# Designing a minibinder against a Streptomyces halobacterial output domain

The surface this binder covers combines one face of the target's N-terminal helix, a stretch carrying both acidic and basic side chains, and a loop of hydrophobic residues and glycines. The target is a halobacterial output domain-containing protein from an unclassified Streptomyces, and the sequence here may be just one domain of it. All structures and outcomes below come from computer prediction, and none was measured at the bench.

Target sequence: MSAVETCAASHHARRITKALDGTSDPTPSHVEDALRGLGYLDERIHGVRRSGEKVTFVLDLRVMGGQLCLSGSTTGTRTAIEPYGASVEVDCADVRRRG

Starting minibinder, 76 residues: MFKEKFEKALKSEDPKIPRKLFIEIKKFLKENGLLPKSFKLDVKKFEKMPVKKQKDTLLILQGYVMGYIEFKEKQQ

Backbone model:
Amino acid sequence: MSAVETCAASHHARRITKALDGTSDPTPSHVEDALRGLGYLDERIHGVRRSGEKVTFVLDLRVMGGQLCLSGSTTGTRTAIEPYGASVEVDCADVRRRG
Amino acid sequence: MFKEKFEKALKSEDPKIPRKLFIEIKKFLKENGLLPKSFKLDVKKFEKMPVKKQKDTLLILQGYVMGYIEFKEKQQ
Repeated sequence: MSAVETCAASHHARRITKALDGTSDPTPSHVEDALRGLGYLDERIHGVRRSGEKVTFVLDLRVMGGQLCLSGSTTGTRTAIEPYGASVEVDCADVRRRG
Repeated sequence: MFKEKFEKALKSEDPKIPRKLFIEIKKFLKENGLLPKSFKLDVKKFEKMPVKKQKDTLLILQGYVMGYIEFKEKQQ
């Protein structure tokens, strides 16, 4: 990833973490609602599901040739965001499943 | 300065406001050497988008602009 994509990832991750932290026992619906409340369109929000104590999701932040994707997980008290790059042929959700 | 412009554009009903901000973002990123080759910030393509998609695009680009500004502020 480029330096500017790293900066963008940090900005989005801070927004998301602030919106998700402080909620005990989040549900997939809660996470989806929080992401929509931040302004992300439904088509950017993927794979929101419970996995053990965490709710995991993928956020597609590609725009006009950008390749930025975010993999996220939250317990409600801790949120972890991992940025990664999609390819032209494989979108954010597909890259995560194959990798 | 950019923060206020993003807030205004995302709330605006005037289609000229989002377009003007997009052009400013493109100029800012270009002037600071932040446009990777894969980035094609096409003003005509942006102008043809529905307002919902324009605001979505600006929201994503906000991370690039504000993330860079915040990074530069921490170096001081």

The binder's fourth helix supplies most of the interface, helped by a loop around positions 34 to 41. Mutations are always in the binder, and each mutant is compared with the working design, meaning the best one so far.

## The binder's fourth helix and interface loop

The first mutant carries F to N at position 22 and G to V at position 63, and is predicted to bind much worse. In the working design, binder F22 rests against target M64, while binder G63 lightly brushes target C7, A8, H11 and H12. The mutant has no reliable docked structure, so lost hydrophobic contact and crowding at the glycine are only possible explanations.

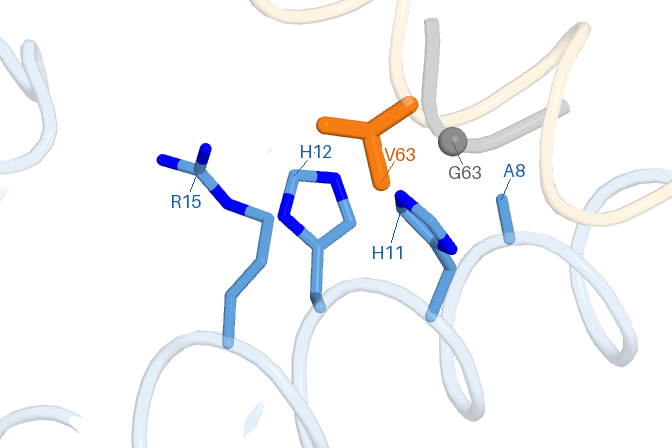
G to V at position 63 near target A8, H11, H12 and R15, with the old side chain gray, the new one orange and target residues blue. Throughout, dashed lines are the polar contacts of just the one model drawn; the text counts only contacts that most of the models share.

With K to R at position 52 and D to K at position 56, predicted binding is much worse. Binder D56 loses its salt bridge to target R44, and the lysine instead hydrogen bonds to the backbone of target G39. Binder R52 keeps little of the old contact with target L41. Replacing an arginine's acidic partner with a positive charge is the likelier problem, though the mutations are not separated.

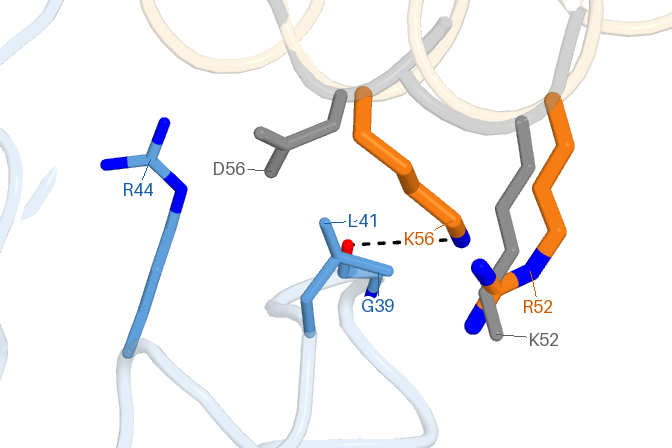
D to K at position 56 and K to R at position 52, with target G39, L41 and R44.

The next mutant combines L to F at position 34, F to A at position 39, L to Q at position 59 and F to Y at position 71. It is predicted to bind worse. The alanine gives up the phenylalanine's close fit against target G65 and G66, and the glutamine puts a polar group where leucine covered target G39 and Y40. Binder F34 keeps target V4 and adds C7, which binder Y71 also still contacts. Reduced hydrophobic burial may account for the decline.

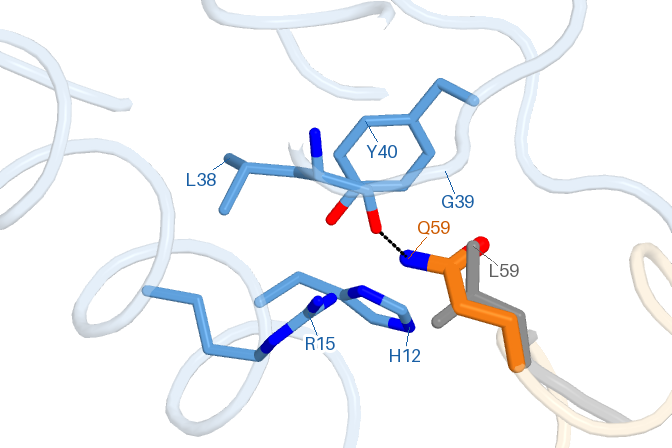
L to Q at position 59, with target H12, R15, L38, G39 and Y40.

Predicted binding is far worse after L to I at position 34, S to D at position 38, Q to Y at position 62 and G to Q at position 67. Binder Y62 gains contact with target H11, and binder Q67 reaches target C7, A8, H11 and R14. However, the binder's hold on target V4 loosens, position 38 loses its hydrogen bond to the backbone of target G65, and binder I60 loses its backbone hydrogen bond to target H12. Added bulk may be wedging the two helices apart.

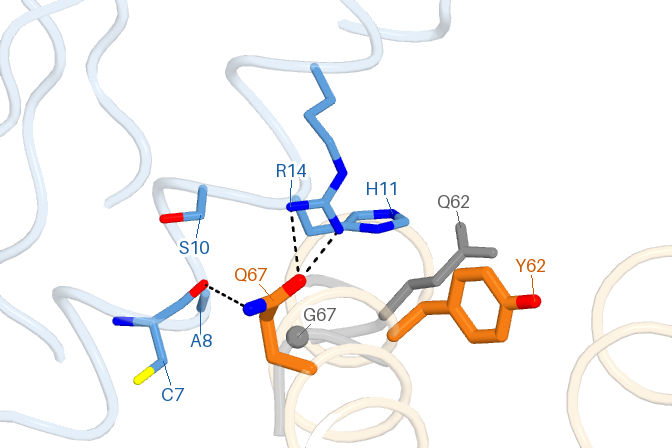
G to Q at position 67 and Q to Y at position 62, with target C7, A8, S10, H11 and R14.

S to T at position 38 with K to L at position 53 leaves predicted binding about the same. Threonine retains a hydroxyl and the hydrogen bond to the backbone of target G65. The leucine gives up a salt bridge to target E43, which suggests this ion pair is dispensable. The working design stays as it is.

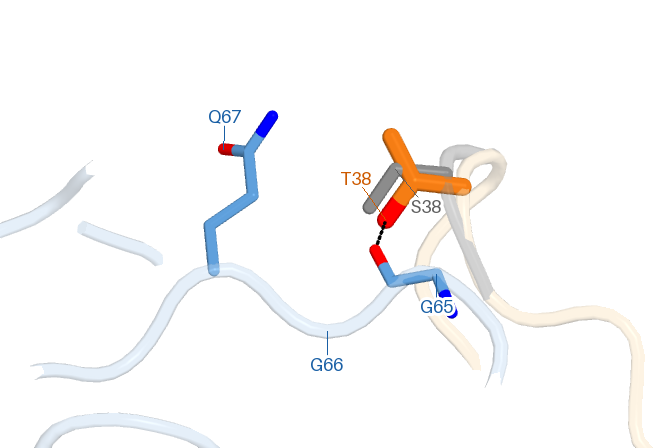
S to T at position 38, with target G65, G66 and Q67.

## Where the fourth helix meets target H12, Y40 and R44

A mutant with F to Y at position 22 and L to R at position 59 is predicted to bind worse. The tyrosine still lies against target M64. The arginine hydrogen bonds to the backbone of target L38, but leaves target Y40 and sits near target R15. Charge repulsion and lost hydrophobic contact could outweigh the new bond.

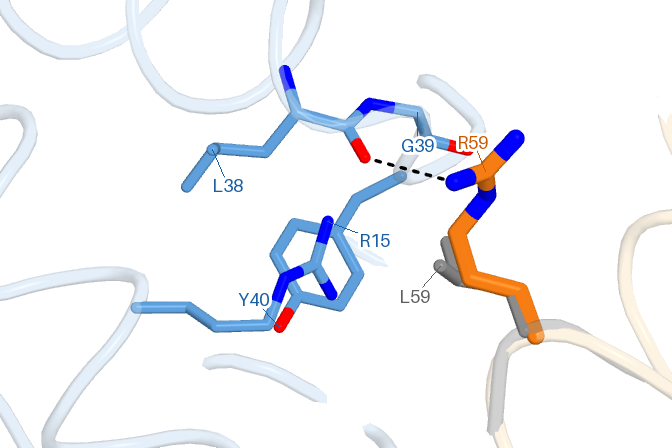
L to R at position 59, with target R15, L38, G39 and Y40.

G to V at position 63, this time with K to H at position 74, is predicted to bind much worse. The histidine removes a positive charge near target R14, which ought to be harmless. The valine presses against target A8, H11 and H12, while binder L59 and I60 both lose target Y40 and the backbone hydrogen bond to target H12 disappears. The glycine probably lets the helices approach more closely than valine can.

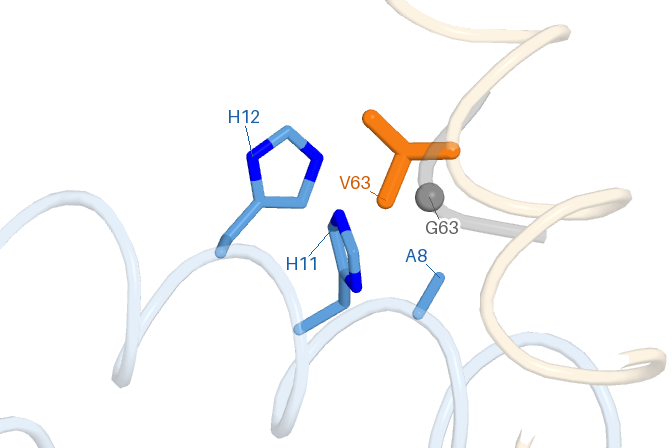
G to V at position 63, with target A8, H11 and H12.

Pairing Q to L at position 62 with G to D at position 63 gives worse predicted binding. The leucine loses a faint contact with target H11. The aspartate hydrogen bonds to target H11 and H12 and forms a salt bridge with target R15, yet the backbone hydrogen bond from binder I60 vanishes again. Even a chemically well-matched side chain seems to cost more here than it earns.

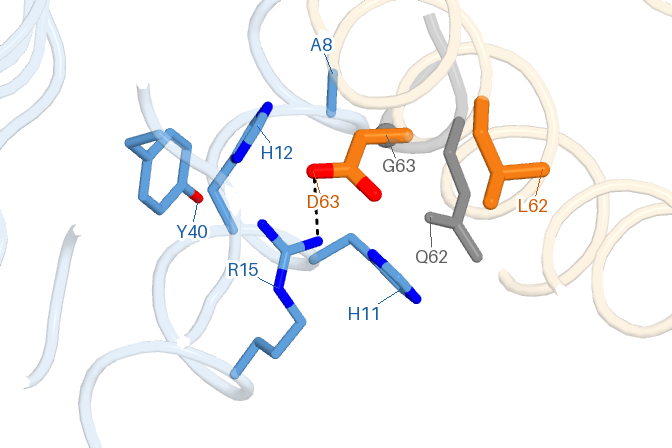
G to D at position 63 and Q to L at position 62, with target A8, H11, H12, R15 and Y40.

Predicted binding hardly changes with K to H at position 52 and D to S at position 56, so neither is kept. Both new residues still contact target L41, and the serine replaces the salt bridge to target R44 with a hydrogen bond. Alongside the earlier lysine, this suggests position 56 needs a compatible partner for the arginine, though not necessarily a charged one.

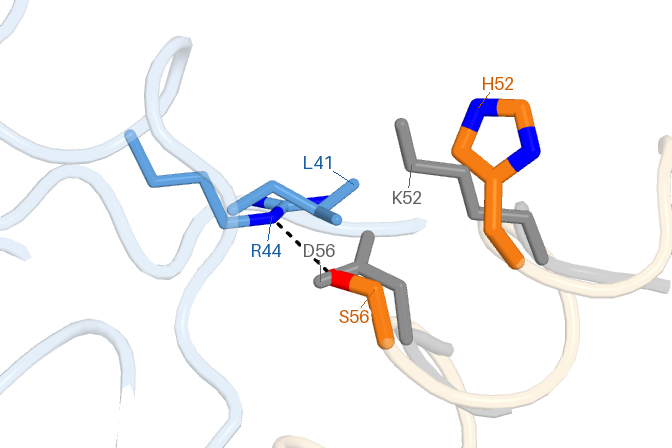
D to S at position 56 and K to H at position 52, with target L41 and R44.

## The target's glycine loop and N-terminal helix

Next come S to T at position 38, F to M at position 39, K to R at position 52 and T to A at position 57. This mutant is predicted to bind better and becomes the working design. Binder R52 keeps target L41 and adds a salt bridge to target E43, binder T38 preserves its hydrogen bond, and binder P36 gains contact with target E5. Binder M39 and A57 touch the target's loop more lightly than their predecessors. The new salt bridge may help, but no single mutation can be credited.

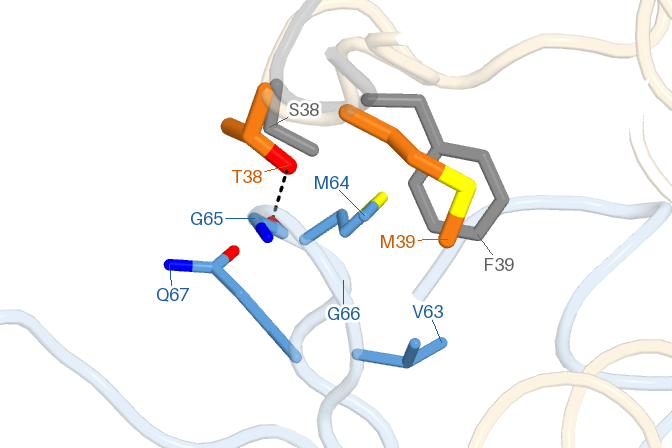
F to M at position 39 and S to T at position 38, with target V63, M64, G65, G66 and Q67.

P to F at position 36 plus E to D at position 70 is predicted to bind worse. The phenylalanine keeps target V4 and E5 and adds G66, and the aspartate maintains the salt bridge to target R14. These contacts do not explain the drop, although removing proline could loosen the binder's loop.

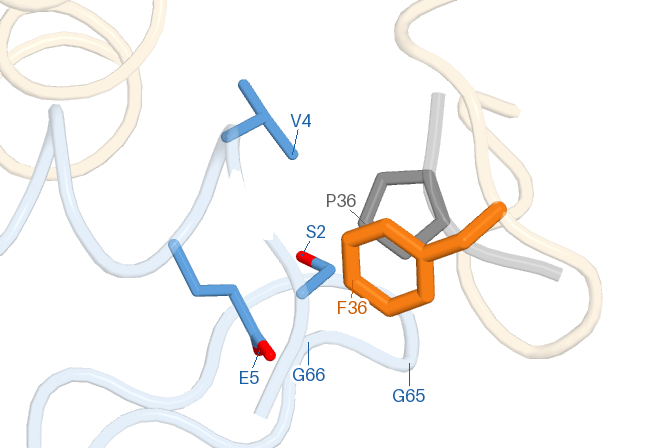
P to F at position 36, with target S2, V4, E5, G65 and G66.

F to W at position 71 and K to A at position 74 give better predicted binding, and both are carried forward. Tryptophan lies against target C7 as phenylalanine did, offering a broader ring. Neither residue at position 74 has a lasting target contact in this comparison. Extra burial or less positive charge near target R14 could help, but the contacts leave the cause open.

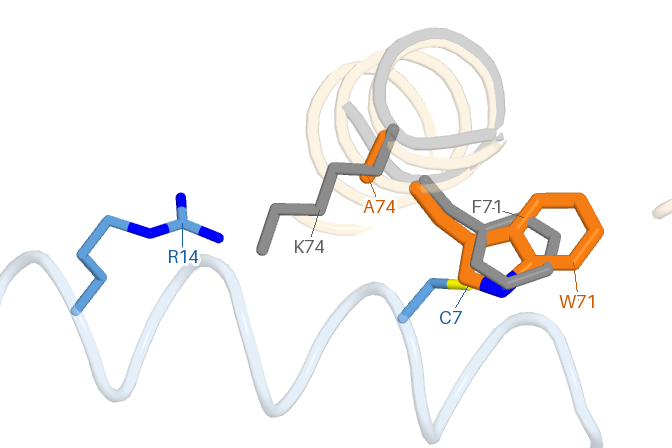
F to W at position 71 and K to A at position 74, with target C7 and R14.

## Side chains facing target Y40 and M64

With R to Y at position 52 and L to A at position 59, the binder is predicted to bind far worse. The tyrosine keeps target L41 but loses the salt bridge to target E43, and the alanine no longer covers target G39 and Y40. Every mutant replacing binder L59 has fared worse, which points to a role for the leucine, though each carries other mutations.

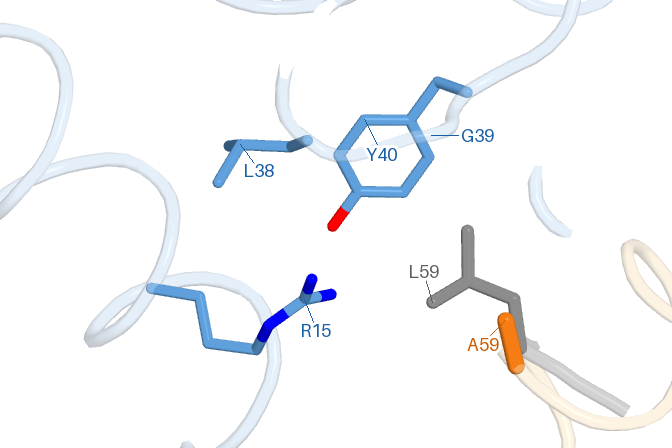
L to A at position 59, with target R15, L38, G39 and Y40.

Predicted binding is worse for F to K at position 22 with I to L at position 60. The lysine abandons target M64, although binder M39 and F46 move into contact with it. The leucine keeps target R44, L61 and V63 but loses target Y40 and the backbone hydrogen bond to H12. Isoleucine's branching may fit this site better, or the loss of the aromatic ring may be responsible.

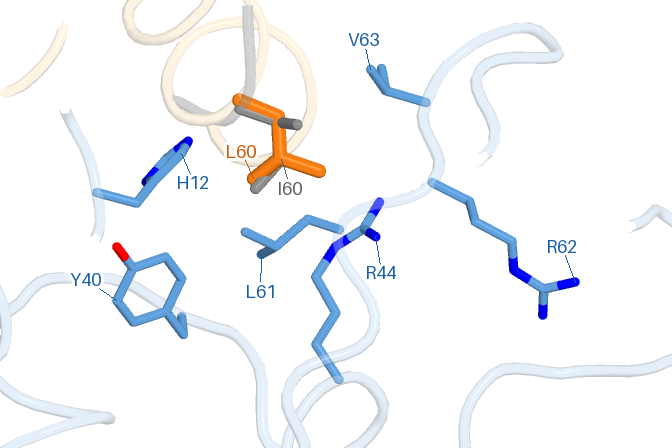
I to L at position 60, with target H12, Y40, R44, L61, R62 and V63.

K to M at position 40 and A to V at position 57 make no clear difference to predicted binding and are not kept. Position 40 hydrogen bonds to target M64 backbone to backbone, so its side chain can plausibly vary. The valine restores closer contact with target V63 without evident benefit.

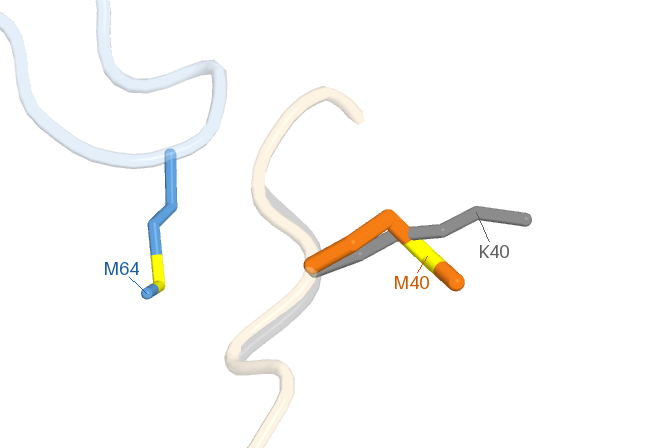
K to M at position 40, with target M64.

The following mutant has L to T at position 41, Q to E at position 62, G to S at position 67 and Y to H at position 68, and is predicted to bind much worse. Binder E62 gains a salt bridge to target R15, but binder positions 41 and 45 both lose target M64. Binder S67 now contacts target C7, while binder W71 and H68 do not. Thinner cover over the methionine and crowding at position 67 are both plausible causes.

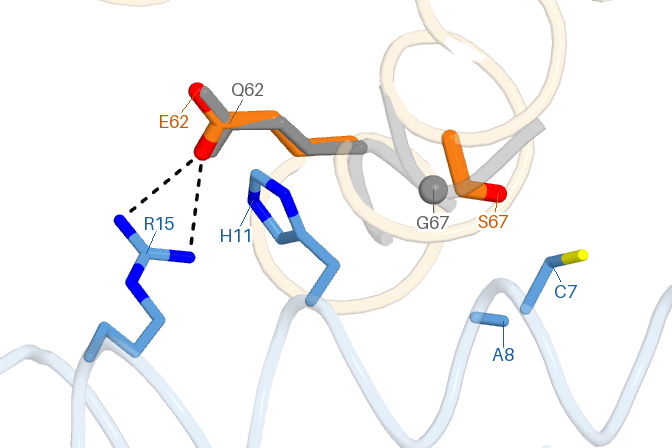
G to S at position 67 and Q to E at position 62, with target C7, A8, H11 and R15.

## The binder's second helix and the loop after it

P to H at position 18 with E to D at position 31 is predicted to bind better, making this the working design. Both positions are in the binder's second helix and have no persistent target contact before or after. Contacts therefore offer no explanation. Removing a helical proline might favor the binder's own fold.

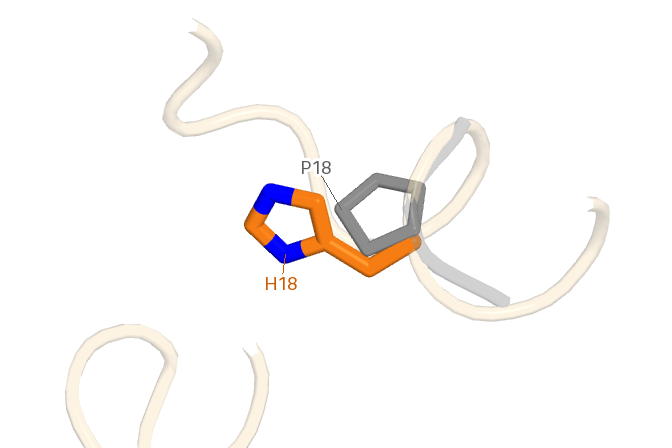
P to H at position 18, with no target residue close enough to be drawn.

M to Y at position 39 together with D to R at position 42 yields much worse predicted binding. The tyrosine hydrogen bonds to target E5 and lies against target G65 and G66, while the arginine loses the aspartate's slight contact with target M64. Binder P36 loses target S2 and E5, and binder K45 loses target M64. The loop may have shifted, through either mutation.

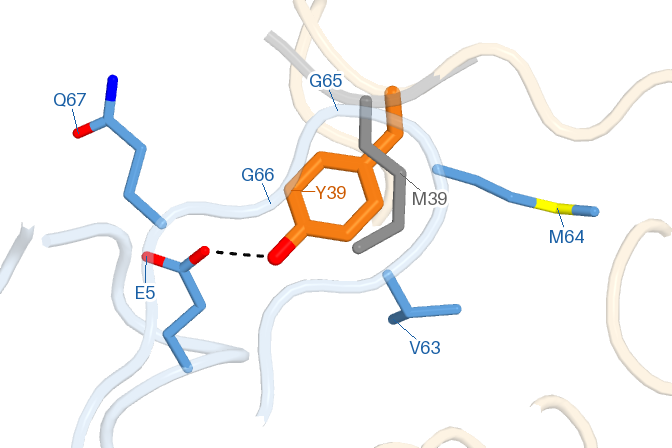
M to Y at position 39, with target E5, V63, M64, G65, G66 and Q67.

## The full interface

The best design overall is the working design carrying H18, D31, T38, M39, R52, A57, W71 and A74. It is predicted to bind much better than the start, with a confidently modelled interface.

Final sequence: MFKEKFEKALKSEDPKIHRKLFIEIKKFLKDNGLLPKTMKLDVKKFEKMPVRKQKDALLILQGYVMGYIEWKEAQQ

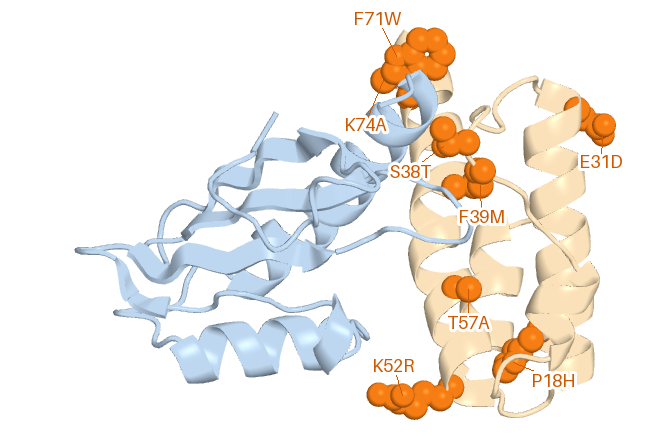
The final complex, with the target pale blue, the binder pale orange and side chains that differ from the start as orange spheres.

Because mutations came in groups, the preferences at individual positions are inferences. The predictions favor a hydrophobic center, with binder L59 over target G39 and Y40, binder I60 among target Y40, R44, L61 and V63, and binder F22 and L41 around target M64. Along the target's first helix, they favor binder L34, P36 and Y64 around V4, a large aromatic at binder position 71 against C7, and glycines at binder positions 63 and 67.

On the polar side, the favored design has a small hydroxyl side chain at binder position 38 for the backbone of target G65, aspartate at 56 for target R44 (serine appears tolerated), arginine at 52 for target E43, and glutamate at 70 for target R14. The predictions argue against positive charge at binder positions 56 and 59, shrinking the hydrophobic side chains, and filling either glycine site, even when doing so adds hydrogen bonds or salt bridges.